# Mutating a nanobody against a Clostridiaceae nucleotidyltransferase domain

The target is a nucleotidyltransferase domain-containing protein from Clostridiaceae, and the sequence shown may be just one domain of it.

Target: MFQKPELEQIIRQIIEKYNPQDIYVFGSYAKGVVHRYSDIDLCLIVDVQNKRAFKRRLHLEIDYDVDLDIVVYTPEQWQKYNDDPARFANIIDREGESLIGRFH

Starting nanobody: EVQLVESGGGLVQAGGSLGLSCSASGLIFSIYIMGWYRQAPGKQREFVARINSVGSTKYADTVKGRFTISRDNAKNTVYLQMNSLKPEDTAVYYCSSYLTKSLQYWGQGTLVTVSS

In silico complex, binder last:
Amino acid sequence: MFQKPELEQIIRQIIEKYNPQDIYVFGSYAKGVVHRYSDIDLCLIVDVQNKRAFKRRLHLEIDYDVDLDIVVYTPEQWQKYNDDPARFANIIDREGESLIGRFH
Amino acid sequence: EVQLVESGGGLVQAGGSLGLSCSASGLIFSIYIMGWYRQAPGKQREFVARINSVGSTKYADTVKGRFTISRDNAKNTVYLQMNSLKPEDTAVYYCSSYLTKSLQYWGQGTLVTVSS
């Protein structure tokens, strides 16, 4: 997706409301194909006890006007899976782009 | 349209201090990584300092302990406080903003000259 305002607004809201440890952008960026109507694919690293409930809450609370796909890992899960080549987290870590933790 | 405008450059004696600022417009400042780079005549642009959306900082080894980056999200402004300046700090200093590979922006630069 090349629509700067929509991505910025979604990221701002997520940071303000949930203060995640990190956010990765993936999907279209991982495939190298970004077009006007691409889904926004985000992976949130956030310390929550119920990922499914958090994901439902996020979709109700975040204001967006595009298809928004959210994947959630706790920090513990991320640390366990991000360098395991059999896991989707590894694809996100290799091919996605970290928005908060890129200094590491 | 995104604009990054640096200010505060000038002439300063070695051992002195100087504060730079960079005002940003046309972006949601609070979510961007903000940074400072510098380019001396005849040299490549090099990293100086950066600060992410949650306030974590990173510095080039050549400026650690002397320079401090900070941000004020209410004013859409990033700062570079430069202390204990040396002649080798003479350069054009550029403000940068980064969110993703396709959302990167640069200022026009401000000249800092440190005389011996």

The site combines a helical face (K4, E8, I11, R12, I15), the stretch from Y29 to G32, and a C-terminal loop (E97 to H104). Both chains are numbered sequentially, without an antibody numbering scheme.

Every structure and binding outcome here is predicted by computation, not measured. Each mutant is compared with its parent, the best design so far, and mutations always belong to the nanobody.

## Y32I/S102R

In CDR1, Y32 packs against target E8 and hydrogen-bonds to it, while S102 in CDR3 grazes target Y29. The mutant is predicted to bind far more weakly, and no reliable pose emerges. Losing the tyrosine or placing arginine near target K31 could each be responsible.

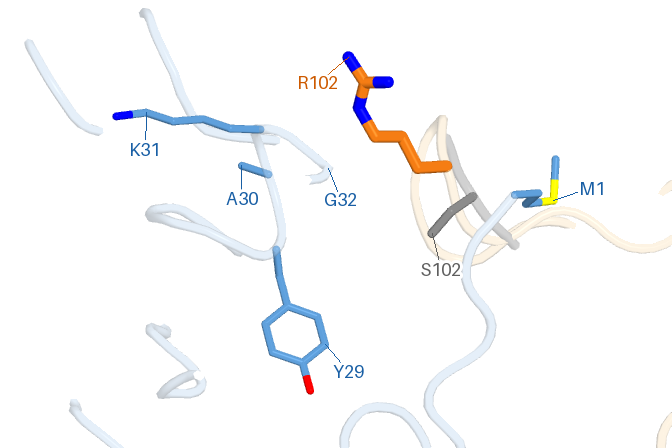
S102R near target Y29 to G32, with the old side chain gray, the new one orange and target residues blue. In every panel, a dashed line is a polar contact in that particular model; some don't hold up in repeat predictions, and the text doesn't count them.

## V54T/L103M

V54 in CDR2 rests on target I100, and L103 in CDR3 on target K4. Predicted affinity is essentially unchanged, so the parent stays. The more polar threonine loosens its contact, while methionine also reaches target E8. The effects may be small or may cancel.

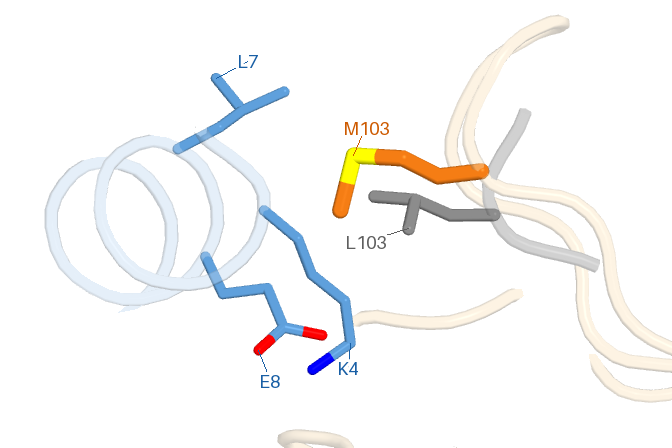
L103M beside target K4, L7 and E8.

## L27K

L27 in CDR1 only brushes target K4 and E8. This mutant scores far below the parent and has no dependable pose. Repulsion from target K4 is conceivable, but such light contacts do not explain so large a drop.

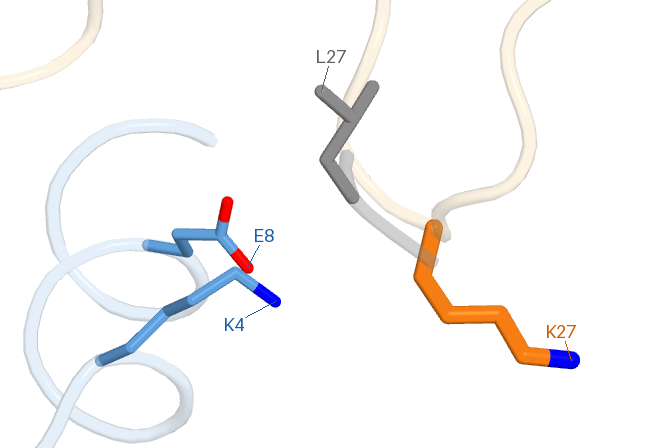
L27K overlaid on the parent's pose, near target K4 and E8.

## N52S/S53H

In CDR2, N52 hydrogen-bonds to the backbone of target I100 and packs on target F103, while S53 skims target I15 and I100. The mutant scores level with the parent and is not kept. Serine retains the F103 contact without the hydrogen bond, and histidine replaces nanobody V54 against target I100. Nanobody L99 also reaches target I11, so new packing may offset the losses.

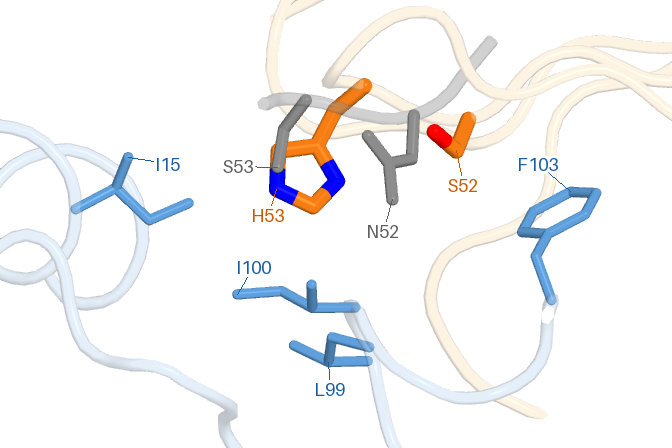
N52S/S53H with target I15, L99, I100 and F103.

## Y32F/K101S

Y32 hydrogen-bonds to target E8, and the backbone of K101 in CDR3 bonds to target E97. The mutant underperforms in silico. Serine keeps the E97 bond and adds one to the backbone of target A30, and its neighbors gain contacts too. Phenylalanine still packs on E8 but cannot hydrogen-bond, making the missing hydroxyl the likelier cause.

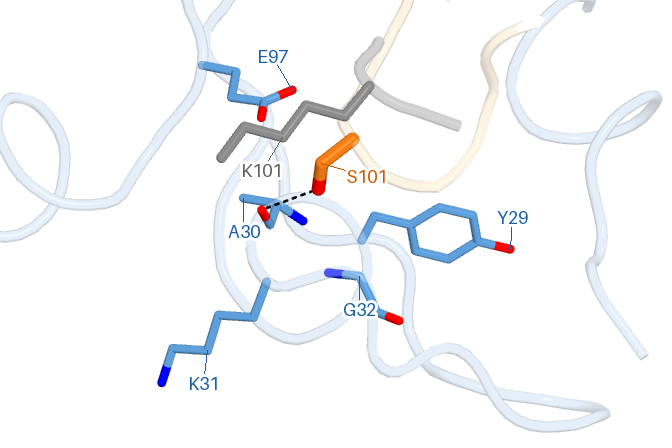
K101S among target Y29 to G32 and E97.

## L27H

L27 lies at the rim, lightly touching target K4 and E8. Predicted affinity holds steady, and the parent stands. Histidine makes the same faint contacts, suggesting that leucine itself is not required.

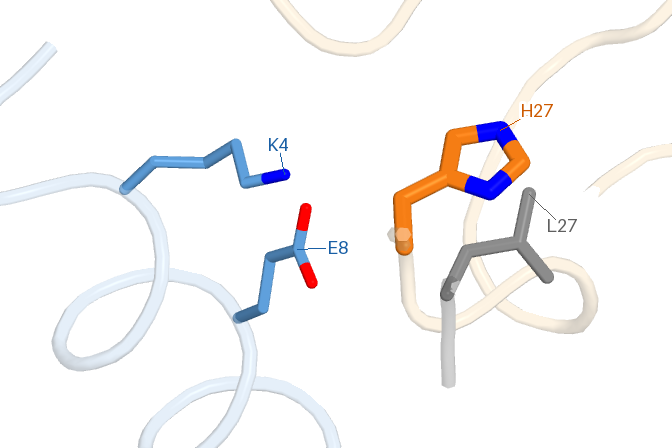
L27H next to target K4 and E8.

## I33F/L99W

I33 in CDR1 packs on target R102 and F103, and the backbone of nanobody L99 in CDR3 bonds to target R102. Predicted affinity decreases sharply, and the placement of the nanobody becomes uncertain. Both replacements are bulky aromatics, so crowding by either is plausible.

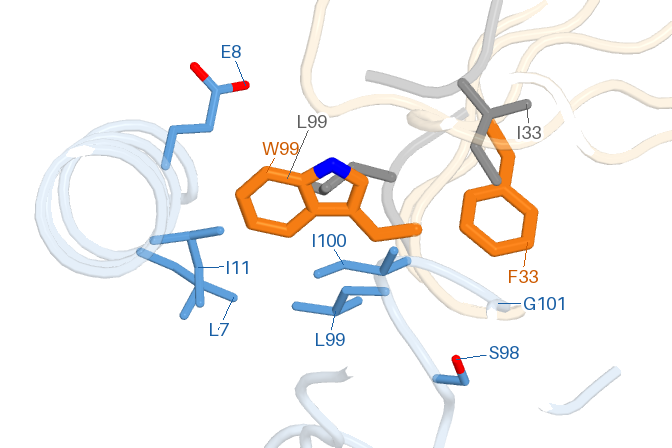
I33F/L99W near target L7, E8, I11 and S98 to G101.

## I51N/N52G

I51 in CDR2 barely reaches target F103, while N52 packs on it and bonds to the backbone of target I100. The mutant scores below the parent. Neither new residue holds a steady contact. Since the N52S mutant tolerates losing that bond, the cost more likely comes from lost packing or a loosened loop.

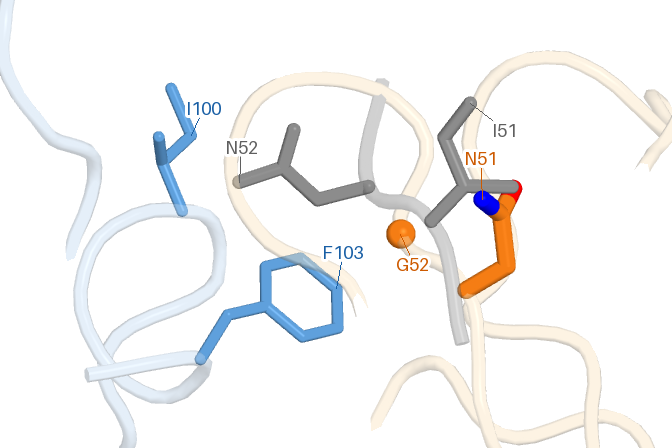
I51N/N52G beside target I100 and F103.

## S53L/S102Y

Both serines make only glancing contacts, S53 with target I15 and I100, and S102 with target Y29. The mutant is predicted to bind more tightly and becomes the parent. L53 packs on target L99 and I100. Y102 lies across target A30, K31 and G32, hydrogen-bonding to the K31 backbone, and nanobody L99 gains target I11. Both larger side chains probably cover underused surface, though their shares cannot be separated.

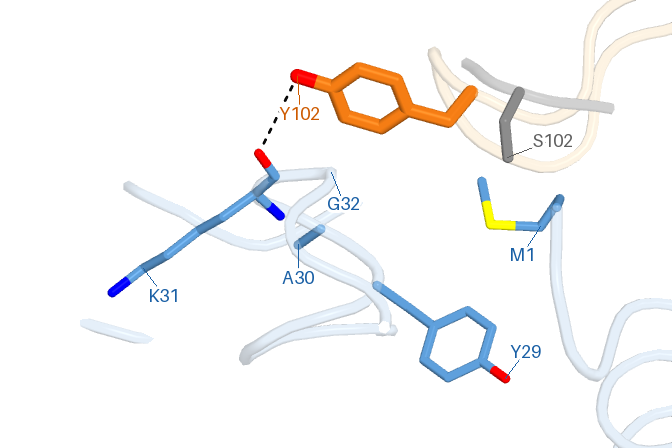
S102Y alongside target M1 and Y29 to G32.

## I31G/S56D

I31 in CDR1 nestles against target E8, I11 and R12, whereas S56 in CDR2 just touches target F103. The mutant underperforms badly in silico, with no trustworthy pose. Glycine probably strips away important packing on the helix, although a charge beside F103 may also hurt.

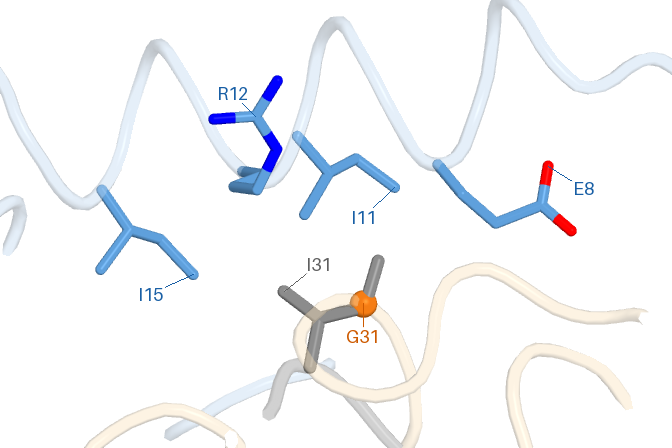
I31G against target E8, I11, R12 and I15.

## I31K/L53I

I31 sits on the target helix, and L53 covers target L99 and I100. Predicted affinity decreases. The nanobody adopts a different pose, with its K31 grazing target I15, E16 and N19, and its I53 grazing N19. Lysine likely fits poorly between hydrophobic I11 and positive R12 on the target, but the changed branching at 53 could contribute.

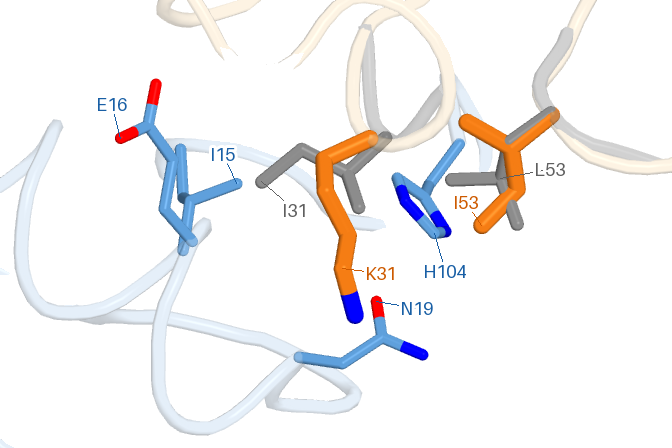
I31K/L53I near target I15, E16, N19 and H104, with the parent overlaid on the mutant's pose.

## T100I/K101R

In CDR3, T100 packs on target V25 and E97, and K101 now only brushes target A30 and E97. The mutant outperforms the parent in silico and replaces it. Isoleucine keeps the threonine's partners, and R101 bonds to E97 through its backbone. Nanobody Y102 gains target F2, while nanobody L103 leaves target M1. A nonpolar side chain plausibly suits V25 better, but neither mutation is tested alone.

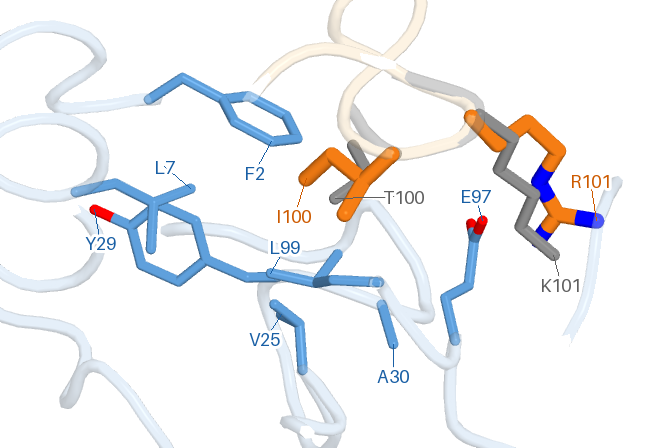
T100I/K101R with target F2, V25, A30, E97 and L99.

## I33P/V54F

I33 leans on target F103, and V54 on target I100. This pair is predicted to bind more weakly. Both contacts persist, but nanobody N52 loses its hydrogen bond and nanobody L99 leaves target I11. Proline's constrained backbone or phenylalanine's bulk may shift the neighboring residues.

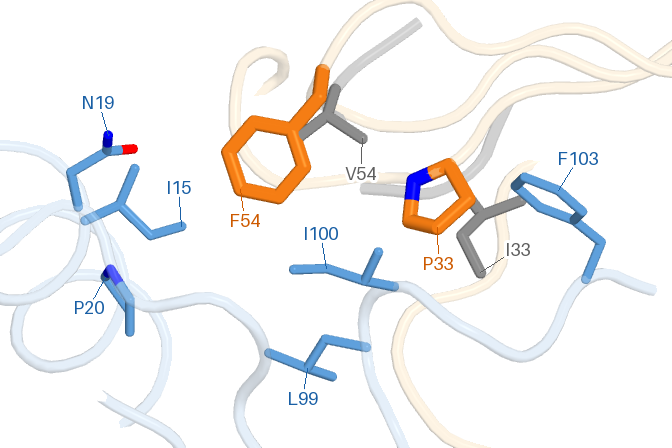
I33P/V54F near target I15, L99, I100 and F103.

## I33T

I33 packs against the ring of target F103. Predicted affinity increases, and the mutation is carried forward. Threonine keeps that contact, and nanobody L103 gains target F2. The credit belongs to I33T alone: a smaller branched side chain may let the nanobody settle better, though the contacts do not establish why.

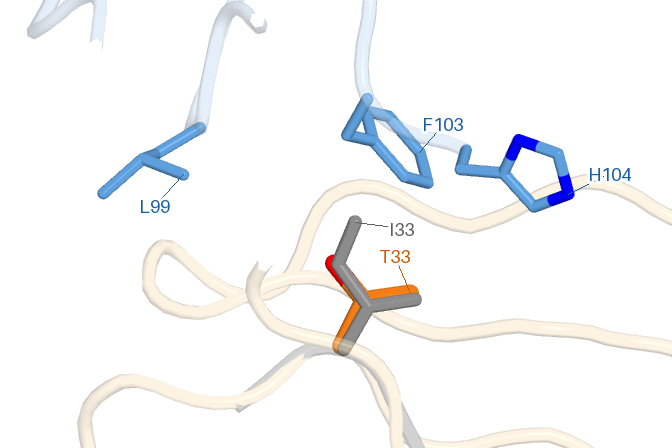
I33T beside target L99, F103 and H104.

## Y98K/Y102E

In CDR3, Y98 hydrogen-bonds to target E97 and packs on it and target H104. Y102 spans target F2 and A30 to G32. The mutant scores below the parent. Despite its opposite charge, K98 hardly reaches E97. E102 retains only F2 and G32 and brings a like charge close to E97, while nanobody T33 loses target F103. Lost aromatic packing and repulsion probably both matter.

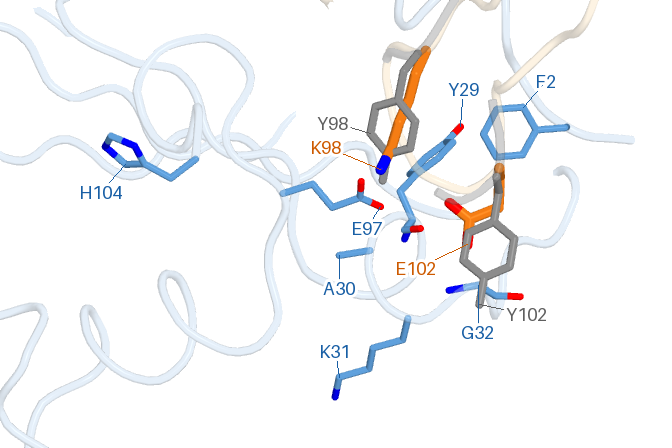
Y98K/Y102E with target F2, Y29 to G32, E97 and H104.

## L27M/Y105F

L27 skims target K4 and E8, and Y105 packs on K4. The mutant performs about like the parent in silico and is set aside. The contacts are unchanged, suggesting that the ring at 105 does not need its hydroxyl.

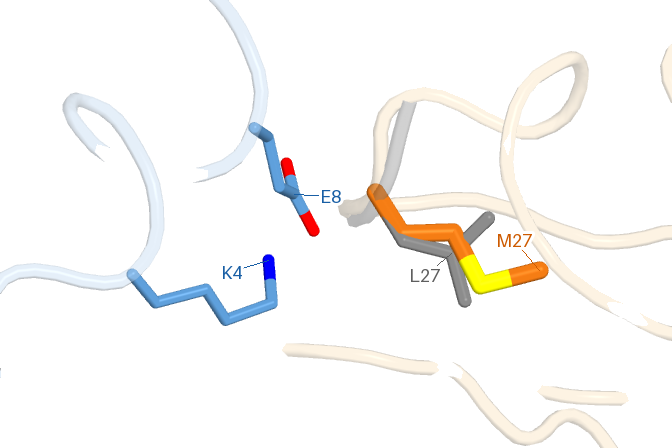
L27M near target K4 and E8.

## I31V

I31 packs on target E8, I11 and R12. Predicted affinity barely moves, so the parent is retained. Valine reaches the same residues, so a slightly shorter branched hydrophobe seems sufficient.

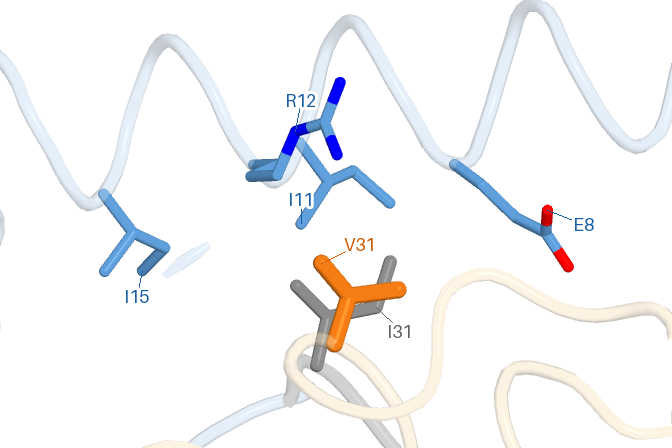
I31V against target E8, I11, R12 and I15.

## The best design

The best design carries I33T/S53L/T100I/K101R/S102Y. It is predicted to bind far more tightly than the starting nanobody, and its interface is modelled with confidence.

Final nanobody: EVQLVESGGGLVQAGGSLGLSCSASGLIFSIYTMGWYRQAPGKQREFVARINLVGSTKYADTVKGRFTISRDNAKNTVYLQMNSLKPEDTAVYYCSSYLIRYLQYWGQGTLVTVSS

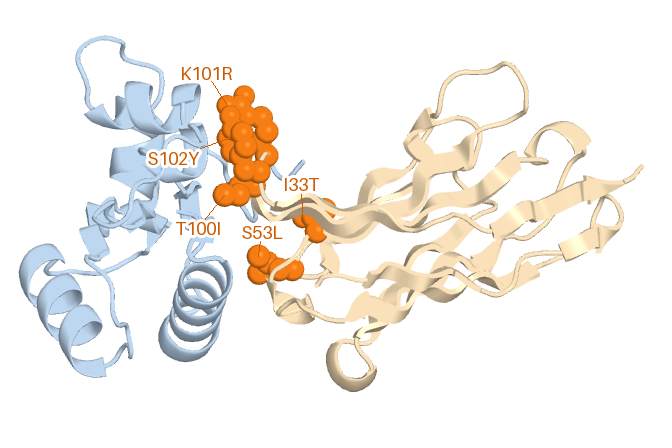
The final complex, with the target pale blue, the nanobody pale orange and side chains that differ from the start as orange spheres.

## What this target wants from a binder

On the target helix, the predictions favor isoleucine or valine at nanobody position 31, against I11, and tyrosine at 32, hydrogen-bonding to E8. Nanobody I28 also packs here but is never varied.

Along the target's C-terminal loop, they favor threonine at nanobody position 33, against F103, and leucine at 53, over L99 and I100. In CDR3, they favor tyrosine at 98 for target E97, isoleucine at 100 for target F2 and V25, arginine at 101, and tyrosine at 102 across target A30 to G32. Apart from threonine 33, these CDR2 and CDR3 preferences rest on paired mutations.

Nanobody position 27 accepts histidine or methionine, but lysine is strongly disfavored. With less certainty, since each is tested in a pair, the predictions also argue against glycine or lysine at 31, removing the hydroxyl at 32, proline at 33, bulky aromatics at 33 and 99, and charged residues at 102.